The chemical problem at this site was how to cover a greasy patch, made of valine and phenylalanine side chains, while also satisfying the polar loops and charged groups around it. The target was an MJ0042 family finger-like domain-containing protein from Variovorax, possibly just one domain of it, and the binder was a nanobody. All structures and effects here were computed, not measured by experiment.

Target sequence: MALEKMLEVLRERLDVEKARDSQKAVWQAFWNEAQKESGKPIPCPFCFVHTNQVNRIIPLPNEGKVARGRCEVCRNEYRWPDADA

Starting nanobody: EVQLVESGGGLVEAGGSLRLSCVASGLDFSRADMAWFRQVPGQEREFVSHIYSIANYTYYADSVKGRFTISRDNAKNAMYLQMNELKPDDTAVYYCAAQREPGYGPPRPENYDFWGQGTQVTVSS

Computed backbone of the complex, before any changes:
């Protein structure tokens, strides 16, 4: 589903940015809480790794079947498949 | 009704230590994000430290990193700031702040919903 693809893309970005295992675990805890509670932030992987800040990824309008989100601070954009019609 | 009450401020010589406490009531403390700010008269409130409810993850202003330690005790509805190697520049009123809505907190004071009255810390040279 779209959320599984979003998670995959964001976790890949953590790897690209060379996150330590401890950073990945904390990031994952924020992701897990965001699935349980509306309004909890999904942290931008770039900001999280490089500044230790929890900066929210803001959803953007889809481009066709591609979902998008952008960090409100560093403005990095993340994209993942969203097959929901 | 949410109340935040700071304590532990005082006068201390440079190089000394203080431990500030903030006791919260009227909110689900275990789910709240908490922070310390400080203010010198005539200046804007300055971010000091933040502790998230998630993973007890901590974040510090560069000026205090390595000298200050934020912590929380959810059983006591309390947050603490251990302040070591104090400098005259640390002189300020220290405020406890809380954020009920999950979100972004630091470094912006406007992201915090509730504030205490403050406790004075004075560091003499």
């Amino acid at each position: 589903m779209a959320l599984e693809k979003m998670l995959e893309v964001l976790r890949e970005r953590l790897d690209v940015e060379k996150a330590r295992d401890s950073q990945k675990a904390v990031w994952q805890a924020f992701w897990n809480e965001a699935q349980k509670e509306s309004g909890k932030p999904i942290p931008c992987p770039f900001c999280f790794v490089h500044t230790n800040q929890v900066n929210r990824i803001i959803p953007l309008p889809n481009e066709g079947k591609v979902a998008r989100g952008r960090c409100e601070v560093c403005r990095n954009e993340y994209r993942w498949p969203d097959a929901d019609a | 009704e949410v109340q935040l009450v700071e304590s532990g401020g005082g006068l201390v010589e440079a190089g000394g230590s203080l431990r500030l406490s903030c006791v919260a009531s009227g909110l689900d403390f275990s789910r709240a994000d908490m922070a310390w700010f400080r203010q010198v008269p005539g200046q804007e409130r300055e971010f000091v430290s933040h502790i998230y409810s998630i993973a007890n993850y901590t974040y510090y202003a560069d000026s205090v990193k390595g000298r200050f330690t934020i912590s929380r005790d959810n059983a006591k509805n309390a947050m603490y700031l251990q302040m070591n190697e104090l400098k005259p520049d640390d002189t300020a009123v220290y405020y406890c702040a809380a954020q009920r809505e999950p979100g972004y907190g630091p470094p912006r004071p406007e992201n915090y919903d509730f504030w205490g009255q403050g406790t004075q810390v004075t560091v003499s040279s």

Numbering runs sequentially along each chain, not by an antibody scheme. Each step was made on the current lead and compared with it.

Step 1 changed three CDR2 residues: Tyr52 to Asp, Ile54 to Val and Tyr57 to Asp. All three had rested on target Phe30, with Tyr57 also covering Val26, Phe48, Asn52 and Val54. The target was predicted to find this a far looser partner. No reliable pose emerged, plausibly because carboxylates suit a hydrophobic patch poorly.

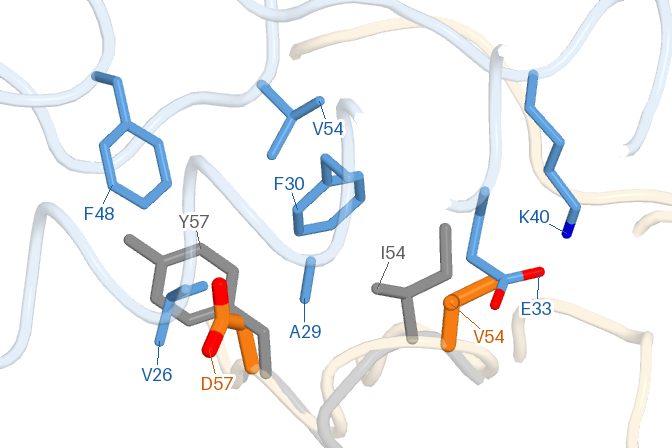
Tyr57 to Asp and Ile54 to Val, overlaid on the earlier pose near target Val26, Phe30 and Phe48, with old side chains gray, new ones orange and target residues blue. Each close-up shows one of several predicted models, with close polar atoms joined by dashes; a bond that most other predictions lack is treated as absent in the text.

Step 2 was Gly103 to Val in CDR3, where the glycine had no steady target contact. Per the model, this probably boosted affinity, and it became the lead. The valine only grazed target Val54, while binder Glu101 gained a salt bridge to Lys40, so the benefit may have come from shaping the loop.

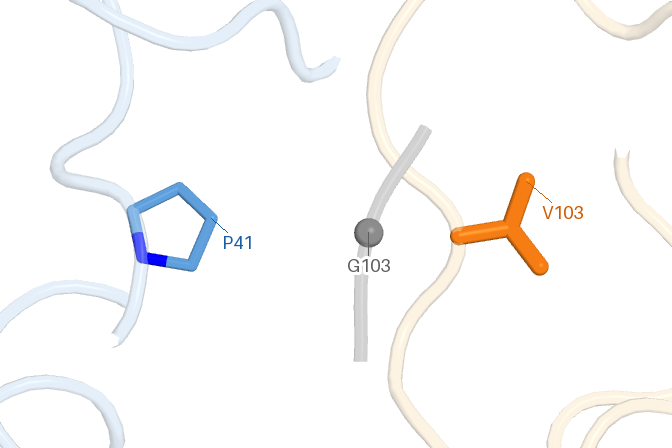
Gly103 to Val beside target Pro41.

Step 3 was Tyr52 to Leu, removing a ring that lay against target Phe30 and Val54. The computed outcome was a greatly destabilized complex with no dependable pose. Hydrophobicity alone apparently could not substitute for tyrosine's size and shape.

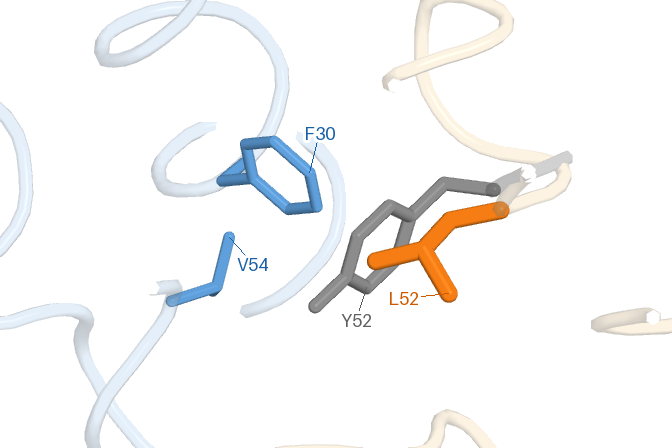
Tyr52 to Leu with target Phe30 and Val54.

Step 4 paired Tyr57 to Gln with Tyr104 to Val. Besides covering the greasy patch, Tyr57 had hydrogen-bonded to the backbone of target Asn52, while Tyr104 in CDR3 lay on Pro41, Val54 and Arg56. With this pair, predicted affinity fell steeply. The model could not place the binder confidently, perhaps because two broad rings were lost at once.

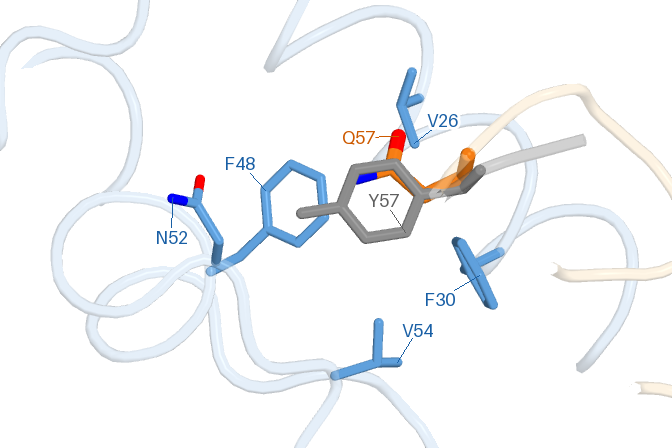
Tyr57 to Gln, overlaid on the earlier pose near target Phe30, Phe48 and Asn52.

Step 5 was Pro107 to Ser, at a CDR3 residue that only brushed target Gln53. Once this was made, the binder was expected to grip far more loosely. No clear pose remained. So faint a contact does not explain that, but proline's rigidity may have supported the loop.

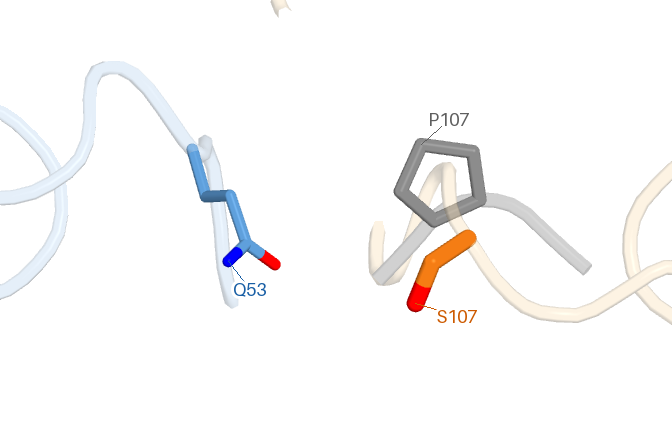
Pro107 to Ser near target Gln53.

Step 6 combined Tyr52 to Leu, Tyr57 to Phe and Gly105 to Ser. The tyrosines had shared target Phe30 and Val54, and Gly105 in CDR3 had made a main-chain hydrogen bond with Val54. The model made this a much looser partner, without a trustworthy pose. Leu52 had already done as badly alone, so little could be learned about the other two.

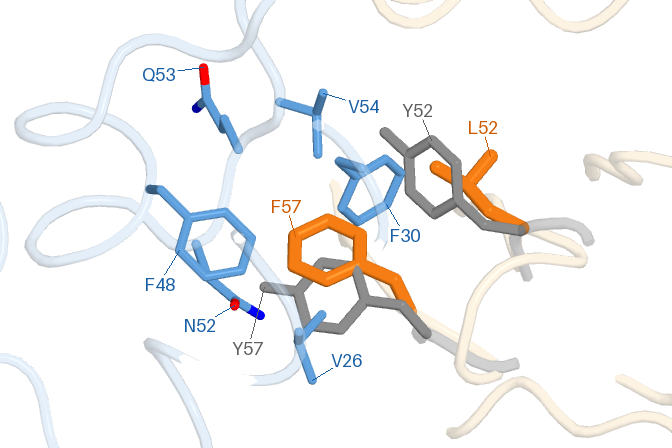
Tyr57 to Phe and Tyr52 to Leu near target Phe30, Phe48 and Val54.

Step 7 brought Ala55 to Ile, Tyr59 to Arg and Gly105 to Thr. In CDR2, Ala55 had skimmed target Val26 and Ala29, and Tyr59 had lain against Asn52 and Gln53, hydrogen-bonding to the latter. Gly105 had paired with the Val54 backbone. Per the model, affinity probably dropped sharply, and the pose was uncertain. Branched side chains may have crowded two tight spots, though neither was tested alone.

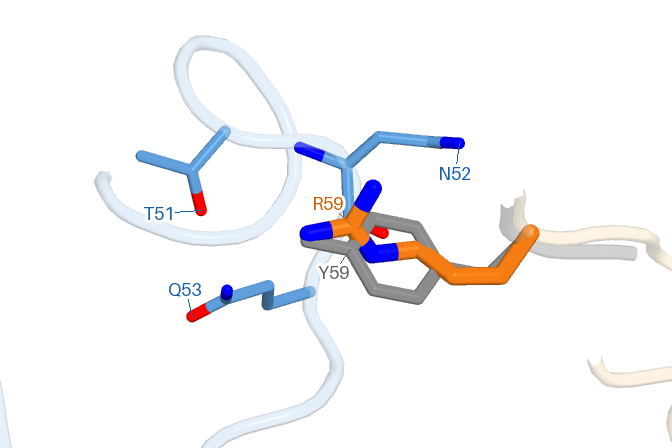
Tyr59 to Arg near target Thr51, Asn52 and Gln53.

Step 8 isolated Tyr59 to Arg, giving up the ring on target Asn52 and Gln53. The modelled complex was destabilized. Arginine still leaned on Gln53 but made no hydrogen bond to it, a loss that a new bond from binder Tyr57 to Asn52 apparently did not repay.

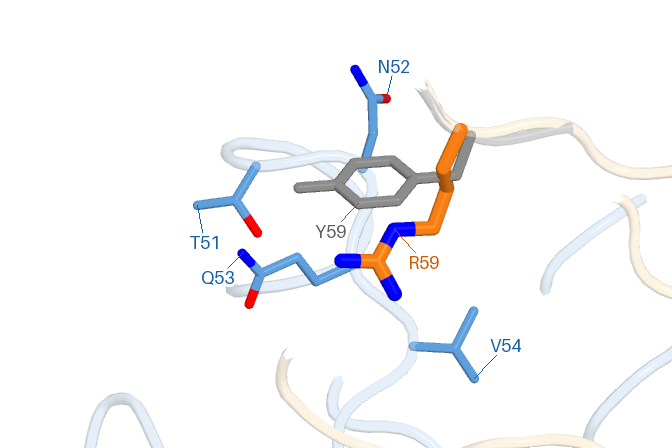
Tyr59 to Arg with target Asn52, Gln53 and Val54.

Step 9 joined Ile54 to Val with Tyr57 to His. The isoleucine had sat on target Ala29, Phe30 and Glu33, and the tyrosine had spanned the patch from Val26 to Val54. Predicted affinity rose, and both were carried forward. The valine kept the same neighbours, and histidine kept the Asn52 backbone bond and all its packing partners except target Val54. Binder Tyr52 gained a bond to the target Val54 backbone, Tyr59 reached Thr51, and Tyr104 reached Phe30. The smaller pair may have let the binder settle closer.

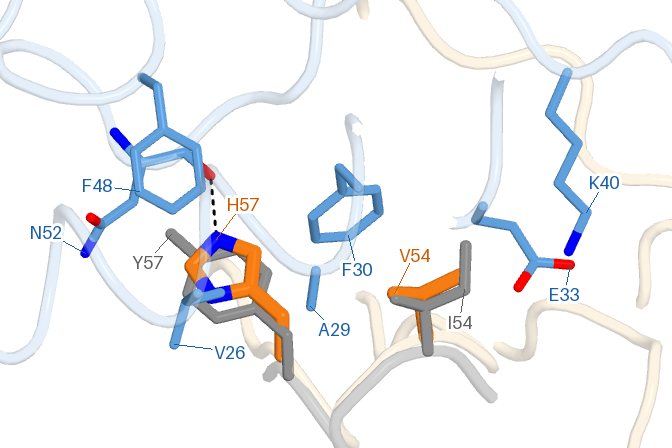
Tyr57 to His and Ile54 to Val near target Ala29, Phe30, Glu33 and Phe48.

Step 10 tried Tyr59 to Arg on this lead, where the ring touched target Thr51, Asn52 and Gln53. The binder was predicted to hold on far more loosely. Arginine kept only packing on Gln53. Binder His57 and Thr58 gained hydrogen bonds to Asn52, but His57 stopped packing there and Tyr52 lost its backbone bond. Again, arginine seemed not to have found polar partners of its own.

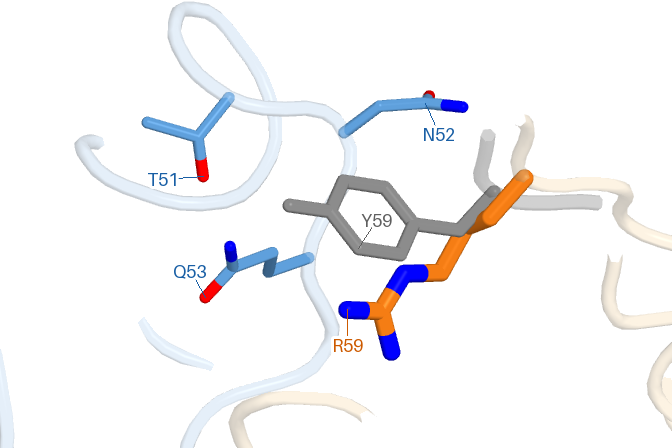
Tyr59 to Arg beside target Thr51, Asn52 and Gln53.

Step 11 was Glu101 to Thr in CDR3, where the glutamate no longer held a steady contact. The target was expected to find it an essentially unchanged partner, and the lead stayed. Threonine made no lasting contact either, suggesting the charge was dispensable.

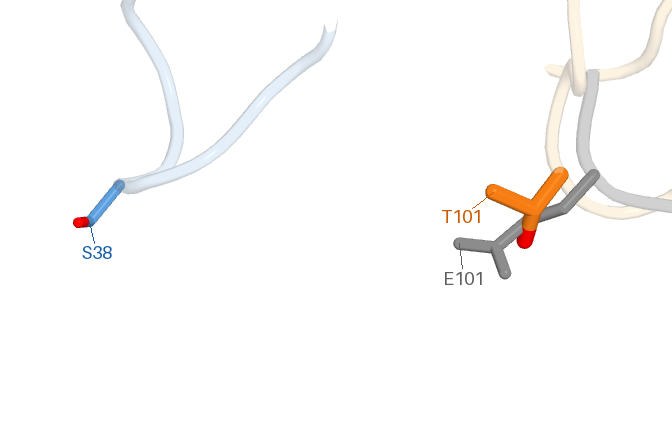
Glu101 to Thr near target Ser38.

Step 12 made three CDR2 replacements: Ser53 to Leu, Val54 to Ile and His57 to Phe. Ser53 had no regular partner, the other two shared target Phe30, and His57 also bonded to the Asn52 backbone. Modelled affinity was much lower, with no credible pose. Phenylalanine has no side-chain hydrogen-bond donor, which may have mattered, but its effect was not isolated.

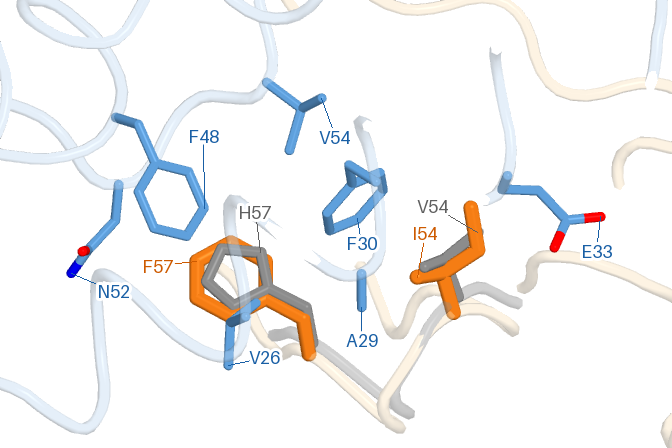
His57 to Phe and Val54 to Ile near target Phe30, Phe48 and Asn52.

Step 13 was Ser53 to Phe alone, at that same unengaged position. The computed complex was stabilized, making this the lead. The ring lay against target Glu33, and binder Arg31 in CDR1 formed a salt bridge with that glutamate. These gains apparently outweighed Arg31 nearing the like-charged Lys36 and Tyr59 leaving Thr51.

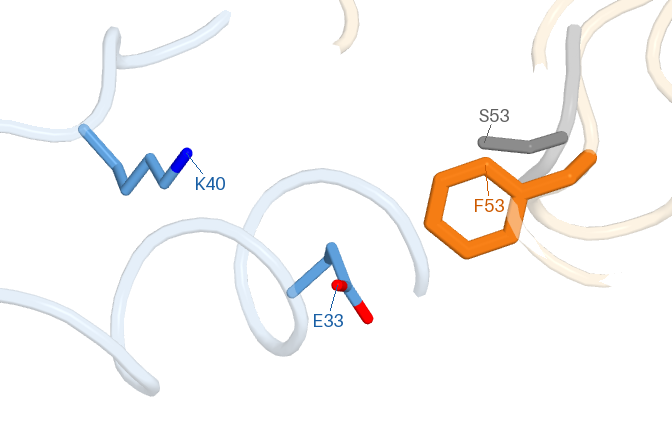
Ser53 to Phe with target Glu33 and Lys40.

Step 14 combined Phe53 to Arg, Val54 to Met and Pro107 to Leu. The first two had rested on the target helix around Glu33, and the proline had grazed Gln53. Predicted affinity fell heavily, and no firm pose was found. Losing the proline may have sufficed, as in step 5.

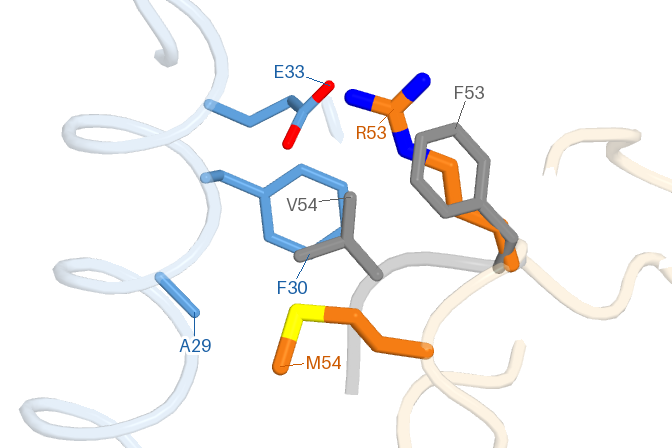
Val54 to Met and Phe53 to Arg, overlaid on the earlier pose near target Ala29, Phe30 and Glu33.

Step 15 tested Tyr52 to Phe, Tyr104 to His and Gly105 to Arg. Tyr52 and Gly105 had both bonded to the target Val54 backbone, and Tyr104 had covered Phe30, Pro41, Val54 and Arg56. The expected grip was far looser, and the pose shifted. The new rings kept most of the packing, but both bonds to Val54 vanished and Arg105 sat near target Arg56. Lost bonds and charge repulsion probably both contributed.

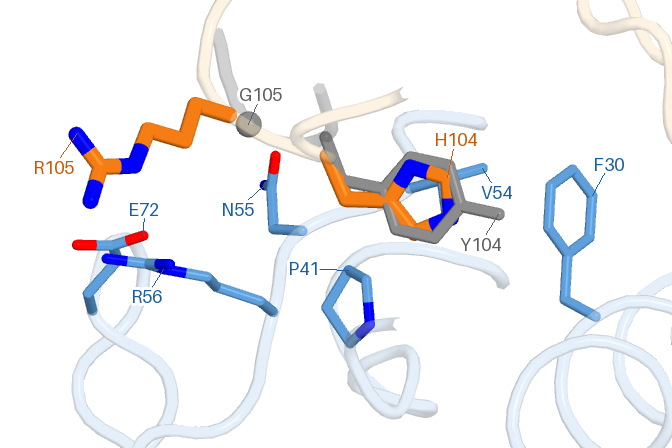
Tyr104 to His and Gly105 to Arg near target Pro41, Val54 and Arg56.

Step 16 combined Val54 to Ile, Tyr59 to Arg and Glu101 to Thr. The valine had sat on target Ala29, Phe30 and Glu33, the tyrosine on Asn52 and Gln53, and the glutamate had just brushed Lys40. This was predicted to be a tighter partner, and all three were kept. Isoleucine retained those helix contacts and threonine met Glu37. Arginine now hydrogen-bonded to Gln53, Asn55 and the Val54 backbone. Binder Pro102 and Tyr104 made new contacts with the helix, although Tyr52 lost its backbone bond and His57 left Val26. Arginine seemingly suited this position only when the surrounding fit supplied it with partners, and no single replacement could take the credit.

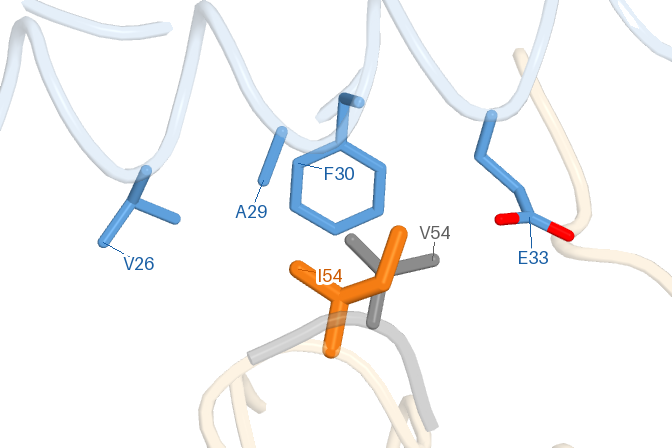
Val54 to Ile against target Ala29, Phe30 and Glu33.

Step 17 paired Tyr52 to His with Tyr104 to Leu. Tyr52 had touched target Phe30 and Val54, while Tyr104 had bonded to the backbones of Phe30 and Ala34 and also covered Pro41, Pro43, Val54 and Arg56. Per the model, affinity probably dropped greatly. Histidine kept only Phe30, and leucine only the prolines and Val54, so both were likely too small to bridge helix and loops.

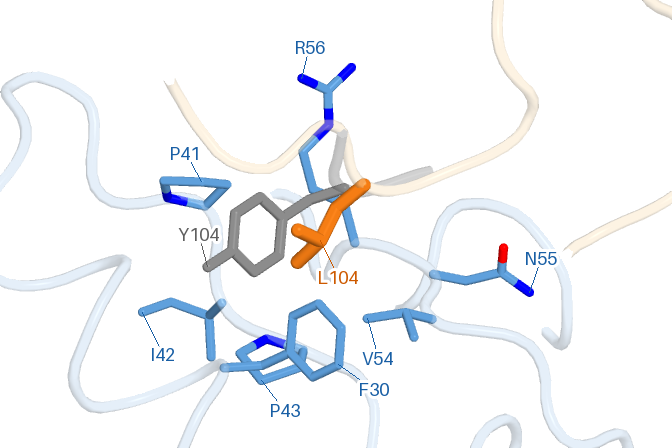
Tyr104 to Leu among target Phe30, Pro41, Pro43, Val54 and Arg56.

The step 16 design was the best overall, with a confidently modelled interface and far better predicted binding than the start. It carried Ser53 to Phe, Tyr57 to His, Tyr59 to Arg, Glu101 to Thr and Gly103 to Val, with position 54 back at isoleucine.

Final nanobody: EVQLVESGGGLVEAGGSLRLSCVASGLDFSRADMAWFRQVPGQEREFVSHIYFIANHTRYADSVKGRFTISRDNAKNAMYLQMNELKPDDTAVYYCAAQRTPVYGPPRPENYDFWGQGTQVTVSS

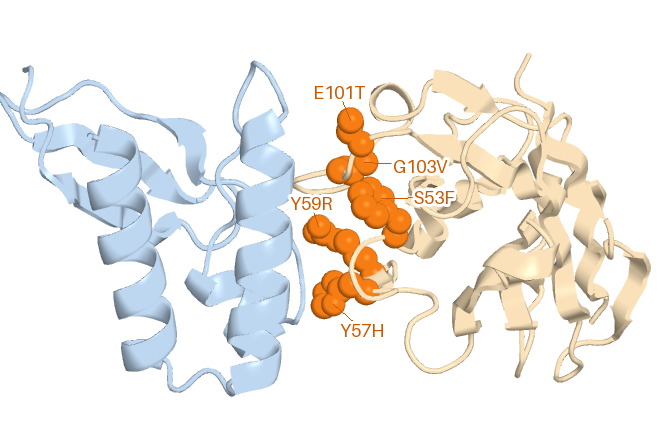
The final complex, with the target pale blue, the binder pale orange and side chains that differ from the start as orange spheres.

For this target, the predictions favored surrounding its Phe30 and Val54 with tyrosines at binder positions 52 and 104, valine or isoleucine at 54, and a hydrogen-bonding ring at 57. They also favored Phe53 against target Glu33, Val103 in CDR3, and keeping Gly105 for main-chain pairing and Pro107, probably for loop shape. Position 59 needed to hydrogen-bond with the target loop at Gln53, which arginine managed only alongside other replacements. The things to avoid were shrinking the two central tyrosines, losing that proline and, less certainly because they came with other changes, putting acids on the greasy patch or positive charge beside target Arg56.